Engineer: Our site on a FabA-like protein from Sphaerotilaceae mixes nonpolar side chains with charged groups and exposed backbone. A 68-residue minibinder has to cover the oily parts without stranding the polar ones.

The target sequence is MPTADHTVPVDHPSFAGHFPGHPILPGVVMLAQVSECLLADVQAATLLGDAPRLGAVKFLAPIGPGARLRIGWDCGATRVRFDVTLLDSAGAAERPAVSGHFDARPAPGANDVR

The starting binder is QYEGPEDFSDDEEPSEETIKKAEEVFEKFKKKNPGKSPQLYSFAYEIIIKALKKGLKPESEKFYIYVQ

The predicted pose of the binder on its target:
Amino acid sequence: MPTADHTVPVDHPSFAGHFPGHPILPGVVMLAQVSECLLADVQAATLLGDAPRLGAVKFLAPIGPGARLRIGWDCGATRVRFDVTLLDSAGAAERPAVSGHFDARPAPGANDVR
Amino acid sequence: QYEGPEDFSDDEEPSEETIKKAEEVFEKFKKKNPGKSPQLYSFAYEIIIKALKKGLKPESEKFYIYVQ
Repeated sequence: MPTADHTVPVDHPSFAGHFPGHPILPGVVMLAQVSECLLADVQAATLLGDAPRLGAVKFLAPIGPGARLRIGWDCGATRVRFDVTLLDSAGAAERPAVSGHFDARPAPGANDVR
Repeated sequence: QYEGPEDFSDDEEPSEETIKKAEEVFEKFKKKNPGKSPQLYSFAYEIIIKALKKGLKPESEKFYIYVQ
């Protein structure tokens, strides 16, 4: 199962005002990072196209400044399942943070006939 | 003030009322967050729909955690 490690910058701009005393990375910001990782993978990018559609998602734990994450994904026939896992200081899986899937866009959209 | 686990796995189709409300909330989101990528906007719209389907209010802290 393919994975990519990512460290959330301690000074990520989305932490300002969100929230005083306990900065939390916004869910939509994490999803954007996940999709960027997936689109860098040829197999996932081929299935998802250039505009992945968010399907189901669960936000299981908060992600804070400096968090070390492992983003894993599994390409199915019509969707790419993903999970984001918080890592401990030794790089071992500590707890799940996000899970969900992106759905493949049908190749034929209304305007894709050429 | 603080979040807990939130499960947006419900794939039920949103009502017309939910869609209309989501479009209103999404327009306000775009005005407050100019210059974001099209992909981030797409995810924000989907999360707004999912949150409204669960009955989260746009002004609530939980809603704010995921969209803002």

Analyst: Every structure and outcome here is computed, and none is measured. Initially, the binder's E6 and F8 pair backbone to backbone with the target strand at F59 and V57. Binder F43 and I47, on the second helix, cover a patch around target L31 and L54, while binder Y64, I65 and Y66 meet target H18, F19, G27 and V28.

Engineer: Can F43→H be regarded as beneficial for engaging the target?

Analyst: No, it is predicted to be detrimental, so the starting design stays. The phenylalanine sits against target L31, A32, S35, L54 and F102, and a smaller, polar ring probably suits that largely nonpolar patch poorly. The variant has no reliable pose, so its contacts are unknown.

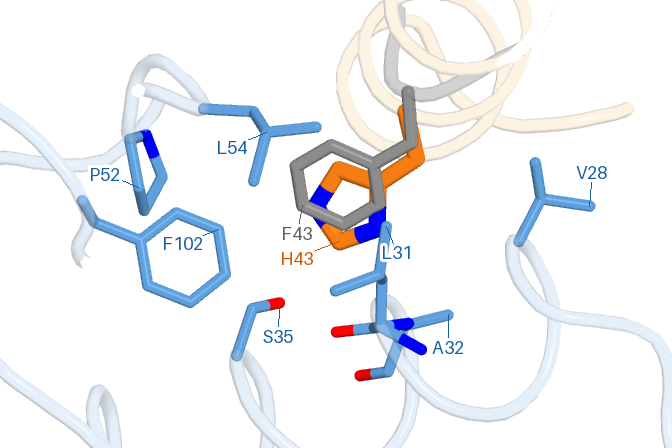
F43→H is laid onto the earlier pose near target L31, A32, L54 and F102, with the old side chain gray, the new one orange and target residues blue. Only one of the repeated predictions is pictured each time, with dashes for its possible hydrogen bonds; a bond that most other predictions lack is treated as absent in the text.

Engineer: Characterise the binding outcome of P5→D/F8→L.

Analyst: Predicted binding is essentially unchanged. Leucine keeps the backbone hydrogen bond to target V57 and the contacts with V57 and F59, suggesting that an aromatic ring is optional here. The loop proline only grazes the target, and aspartate finds no lasting partner.

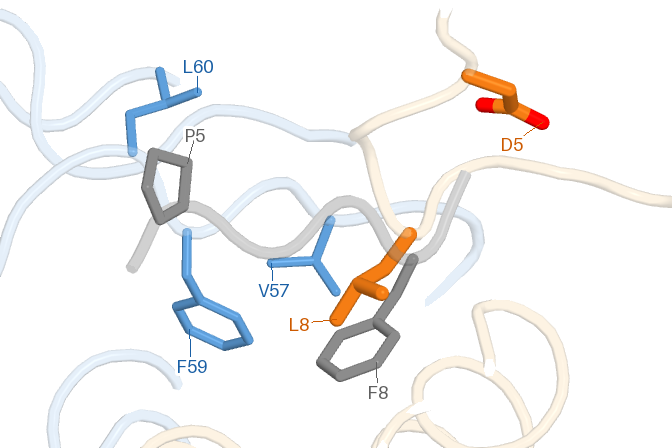
P5→D/F8→L is shown with target V57, F59 and L60.

Engineer: Does E6→F/I47→V improve binding, or is it a liability?

Analyst: Neither; it is predicted to be neutral. Binder F6 keeps the bond to target F59, which needs only backbone atoms. The shorter valine retains target V28 but gives up L31, L54 and F59, at no evident net cost.

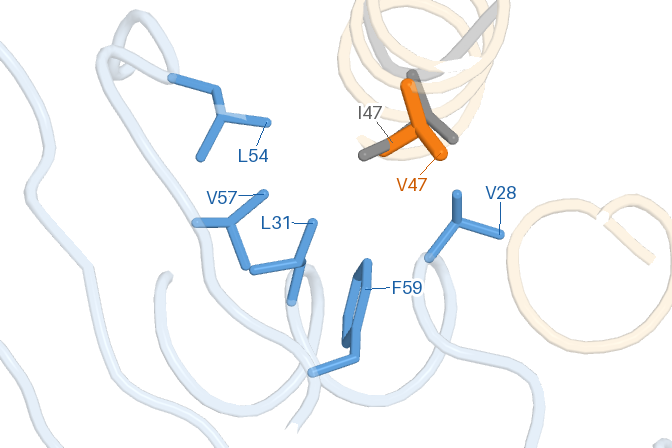
I47→V is shown with target V28, L31, L54 and F59.

Engineer: Does E6→R/Y64→K reduce the binder's hold?

Analyst: No, the modelled hold is about the same. Arginine loses the strand bond to target F59. Lysine, on the third helix, still touches target F19 but lacks the tyrosine's backbone bond to H18. The contacts don't explain why these losses matter so little.

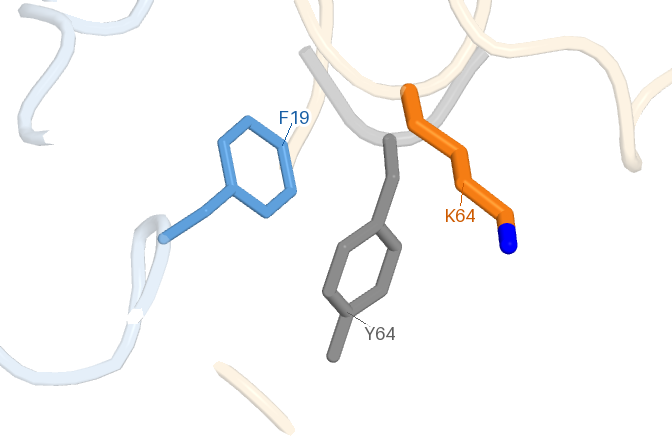
Y64→K is shown with target F19.

Engineer: Is D7→E beneficial?

Analyst: No, it is predicted to be inconsequential. Both acids lie against target K58 from the binder's strand, and the extra methylene apparently adds little.

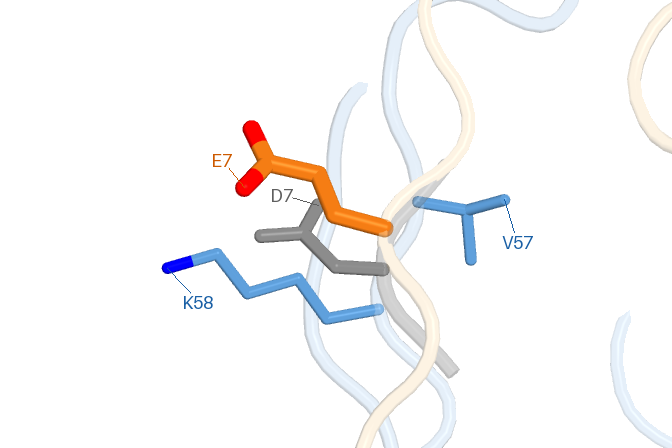
D7→E is shown with target V57 and K58.

Engineer: What is the binding outcome of K36→Y/E46→Q?

Analyst: Computed binding is about unchanged, so the starting design still stands. The loop lysine has no stable contact, and tyrosine merely brushes target S14 and V29. On the second helix, glutamine turns a glancing contact into a hydrogen bond with the backbone of target L54, without overall gain.

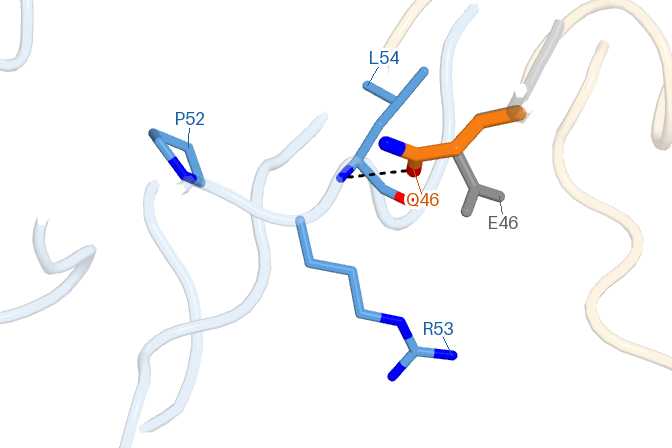
E46→Q is shown with target P52, R53 and L54.

Engineer: Is Y2→F/G4→M an improvement or a liability?

Analyst: It improves predicted binding and becomes the best design so far. In the binder's opening loop, the ring at position 2 moves from target P62 to I24, while methionine takes over P62, which glycine has no side chain to cover. Broader nonpolar coverage may explain the gain, but neither substitution is isolated.

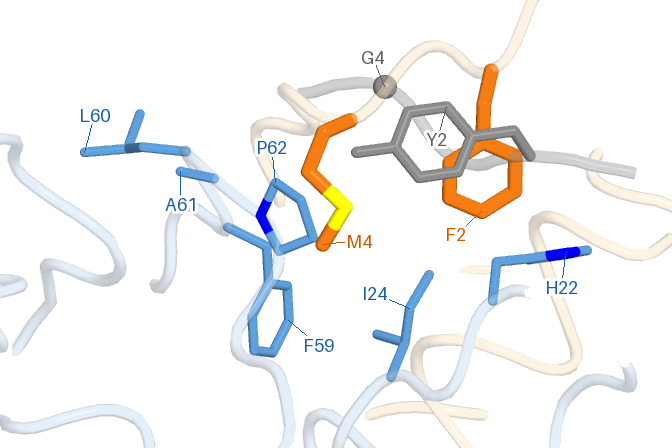
Y2→F/G4→M is shown with target I24, F59 and P62.

Engineer: On that design, does Y64→K alone loosen the hold?

Analyst: No, the predicted hold becomes firmer, and the substitution is carried forward. Lysine gives up the tyrosine's side-chain contact with target H18 but keeps the backbone bond, and its aliphatic stem can lie against F19. Binder F43 also reaches target V28, while binder E61 leaves F19. The cause is unclear, and the neutral result alongside E6→R suggests that context matters.

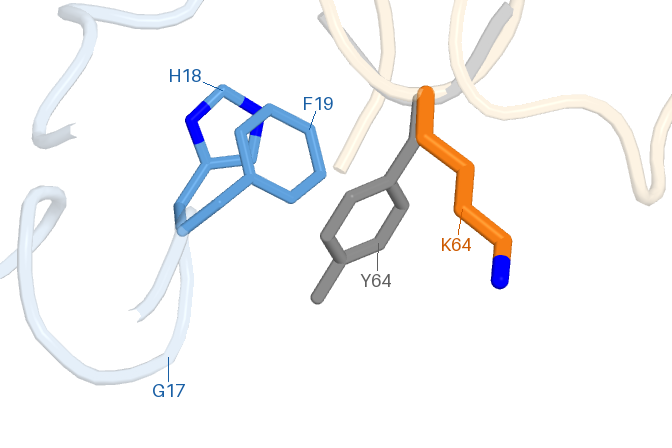
Y64→K is shown with target G17, H18 and F19.

Engineer: Can S9→V/L40→F be considered beneficial?

Analyst: No, it is expected to be detrimental. Valine loses the loop serine's faint contact with the target strand. Phenylalanine, on the second helix, adds target V28 to the leucine's contact with V29, while binder F43 loses V28. The larger ring may disturb neighbouring packing, though either substitution could be responsible.

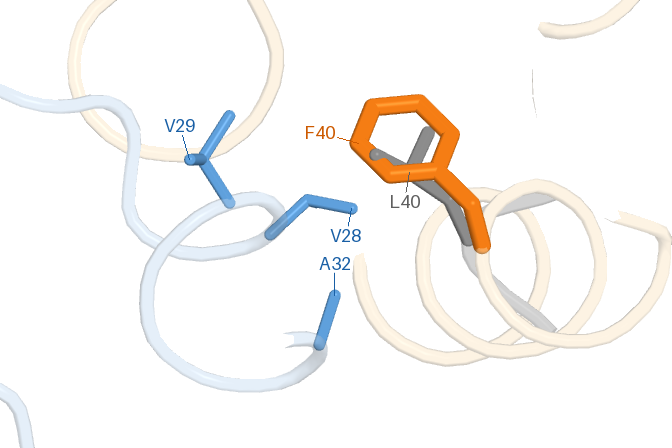
L40→F is shown with target V28, V29 and A32.

Engineer: Characterise the outcome of F2→Y/P5→E.

Analyst: Predicted binding is much the same, and neither is kept. Binder F2, now modelled against target P62, gives way to a tyrosine with no settled contact. Glutamate touches target L60 just as proline does.

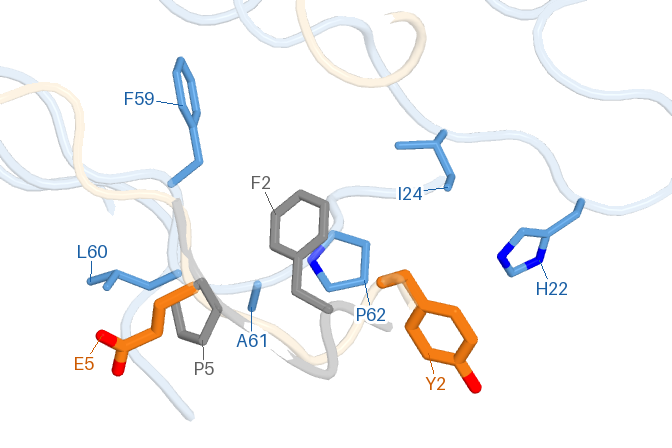
F2→Y/P5→E is shown with target I24, L60 and P62.

Engineer: Does F2→Y/Q39→R help or hurt?

Analyst: It improves predicted binding, making it the best design so far. Tyrosine preserves the contact with target P62. On the second helix, glutamine touches target A51 and bonds to the backbone of P52; the longer arginine instead lies along target L39 and bonds to the backbone of D50. Its positive charge plausibly suits the nearby acids, although the pairing prevents giving it sole credit.

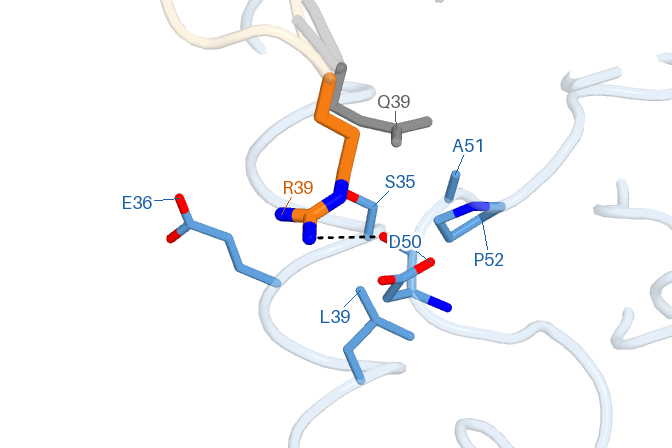
Q39→R is shown with target E36, L39, D50 and P52.

Engineer: Does Y2→L/F43→L weaken the hold?

Analyst: Yes, the modelled hold is reduced. Binder L2 contacts target I24 instead of P62. Binder L43 keeps target L31, A32 and F102 but trades S35 for L54. Meanwhile, binder R39 loses its bond to target D50, and binder L40 and I47 lose target V29 and V28. The phenyl ring may seat this whole helix, which would fit the histidine result, but position 2 could contribute.

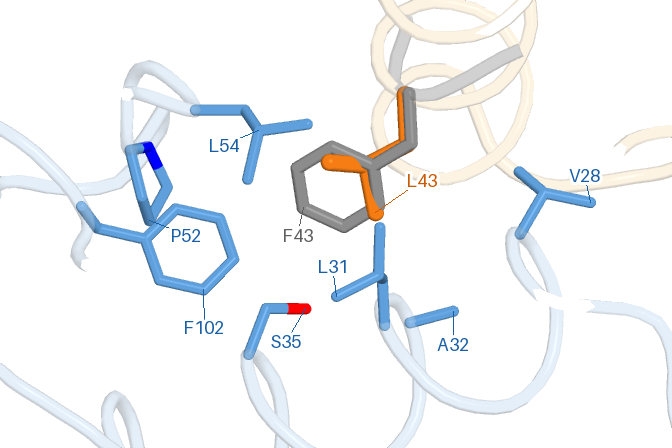
F43→L is shown with target L31, A32, S35, L54 and F102.

Engineer: Is Y2→K/L40→K beneficial for engagement?

Analyst: No, it is predicted to be strongly detrimental. Binder K2 lets go of target P62, and binder K40 touches target A32 instead of V29. Placing a charge beside that nonpolar helix surface is a likely cost, though the two substitutions can't be separated.

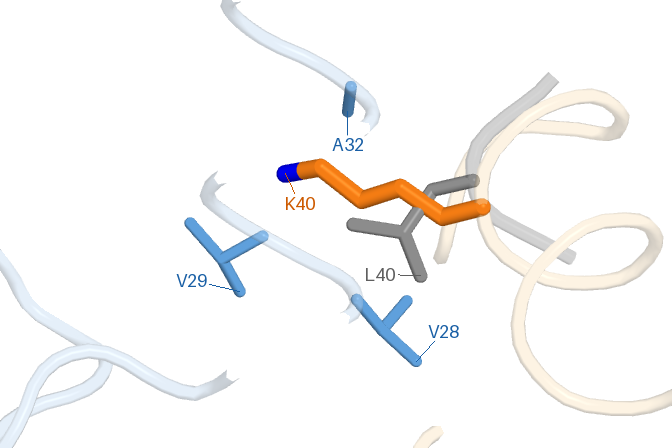
L40→K is shown with target V28, V29 and A32.

Engineer: How would you characterise E6→M/E46→Q?

Analyst: Predicted binding is greatly improved, and this is now the best design so far. Binder E6 only skims the target strand in the preceding best, whereas methionine restores the backbone bond to F59. Glutamine, whose amide can donate a hydrogen bond where glutamate cannot, again engages the backbone of target L54. Both also remove a negative charge. Since E46→Q brings no gain alongside K36→Y, the benefit may depend on methionine or on the surrounding design.

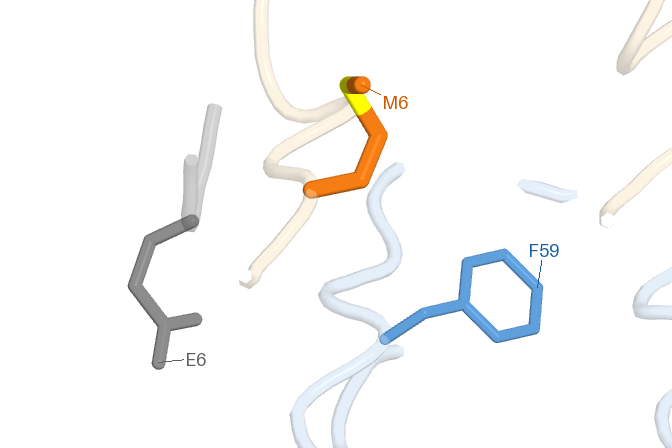
E6→M is shown with target F59, with the old binder laid onto the new pose.

Engineer: Is R39→V/I47→V a gain or a liability?

Analyst: Neither; it is computed to be neutral. Binder V39 touches target A32, giving up arginine's salt bridge to E36, its contact with L39 and its bond to D50. Binder V47 again keeps only target V28. New contacts from binder M4 to target L60, A61 and P62 may compensate.

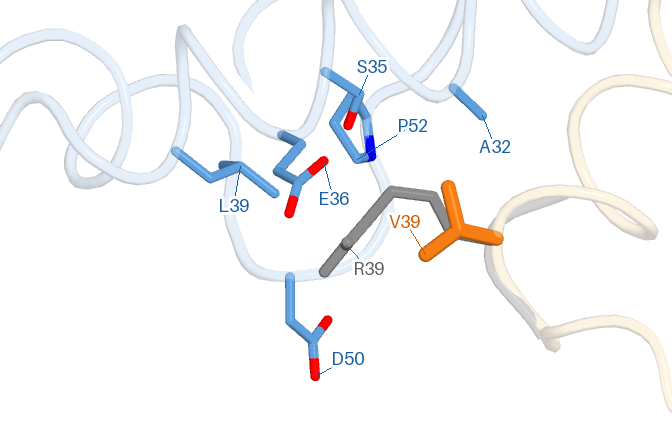
R39→V is shown with target A32, E36, L39 and D50.

Engineer: Does D7→T/I65→L reduce the hold?

Analyst: No, the predicted hold is about the same, so neither is kept. Threonine still meets target K58, suggesting that an acid is unnecessary there. Leucine swaps target F19 for I24 while preserving the backbone bond to G27.

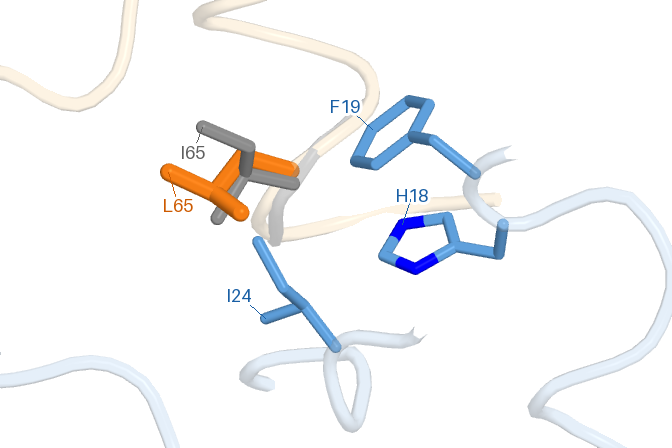
I65→L is shown with target H18, F19 and I24.

Engineer: Which design is best overall?

Analyst: The one carrying G4→M/E6→M/Q39→R/E46→Q/Y64→K, with position 2 back to tyrosine. It has a confidently modelled interface and is predicted to bind far better than the start.

Its sequence is QYEMPMDFSDDEEPSEETIKKAEEVFEKFKKKNPGKSPRLYSFAYQIIIKALKKGLKPESEKFKIYVQ

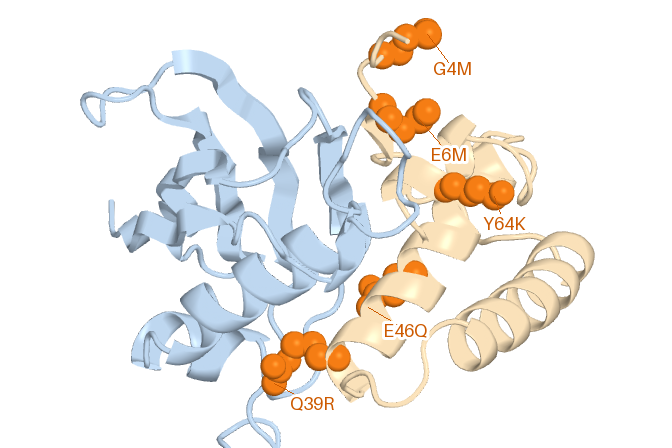
The whole final complex shows the target in pale blue, the binder in pale orange and the side chains that differ from the start as orange spheres.

Engineer: What does this target want from a binder?

Analyst: The predictions favor a nonpolar core flanked by backbone hydrogen bonds. At the core, they favor binder F43 against target L31, A32 and F102, and binder L40 against target V29. They argue against histidine at 43 and, less certainly because those substitutions come in pairs, against leucine at 43 and lysine or phenylalanine at 40.

On the flanks, binder positions 6 and 8 pair with target F59 and V57, and positions 64 to 66 bond to target H18, G27 and V28. The favored combination has methionine at 4 and 6, lysine at 64, glutamine at 46 for the backbone of target L54, and arginine at 39 near target E36 and D50, though that salt bridge appears dispensable. Binder K50 also bonds to target G55 but is never varied. There appears to be room for leucine at 8 or 65, valine at 47, and glutamate or threonine at 7, so the predictions favor exploring there while preserving the core and the backbone pairing.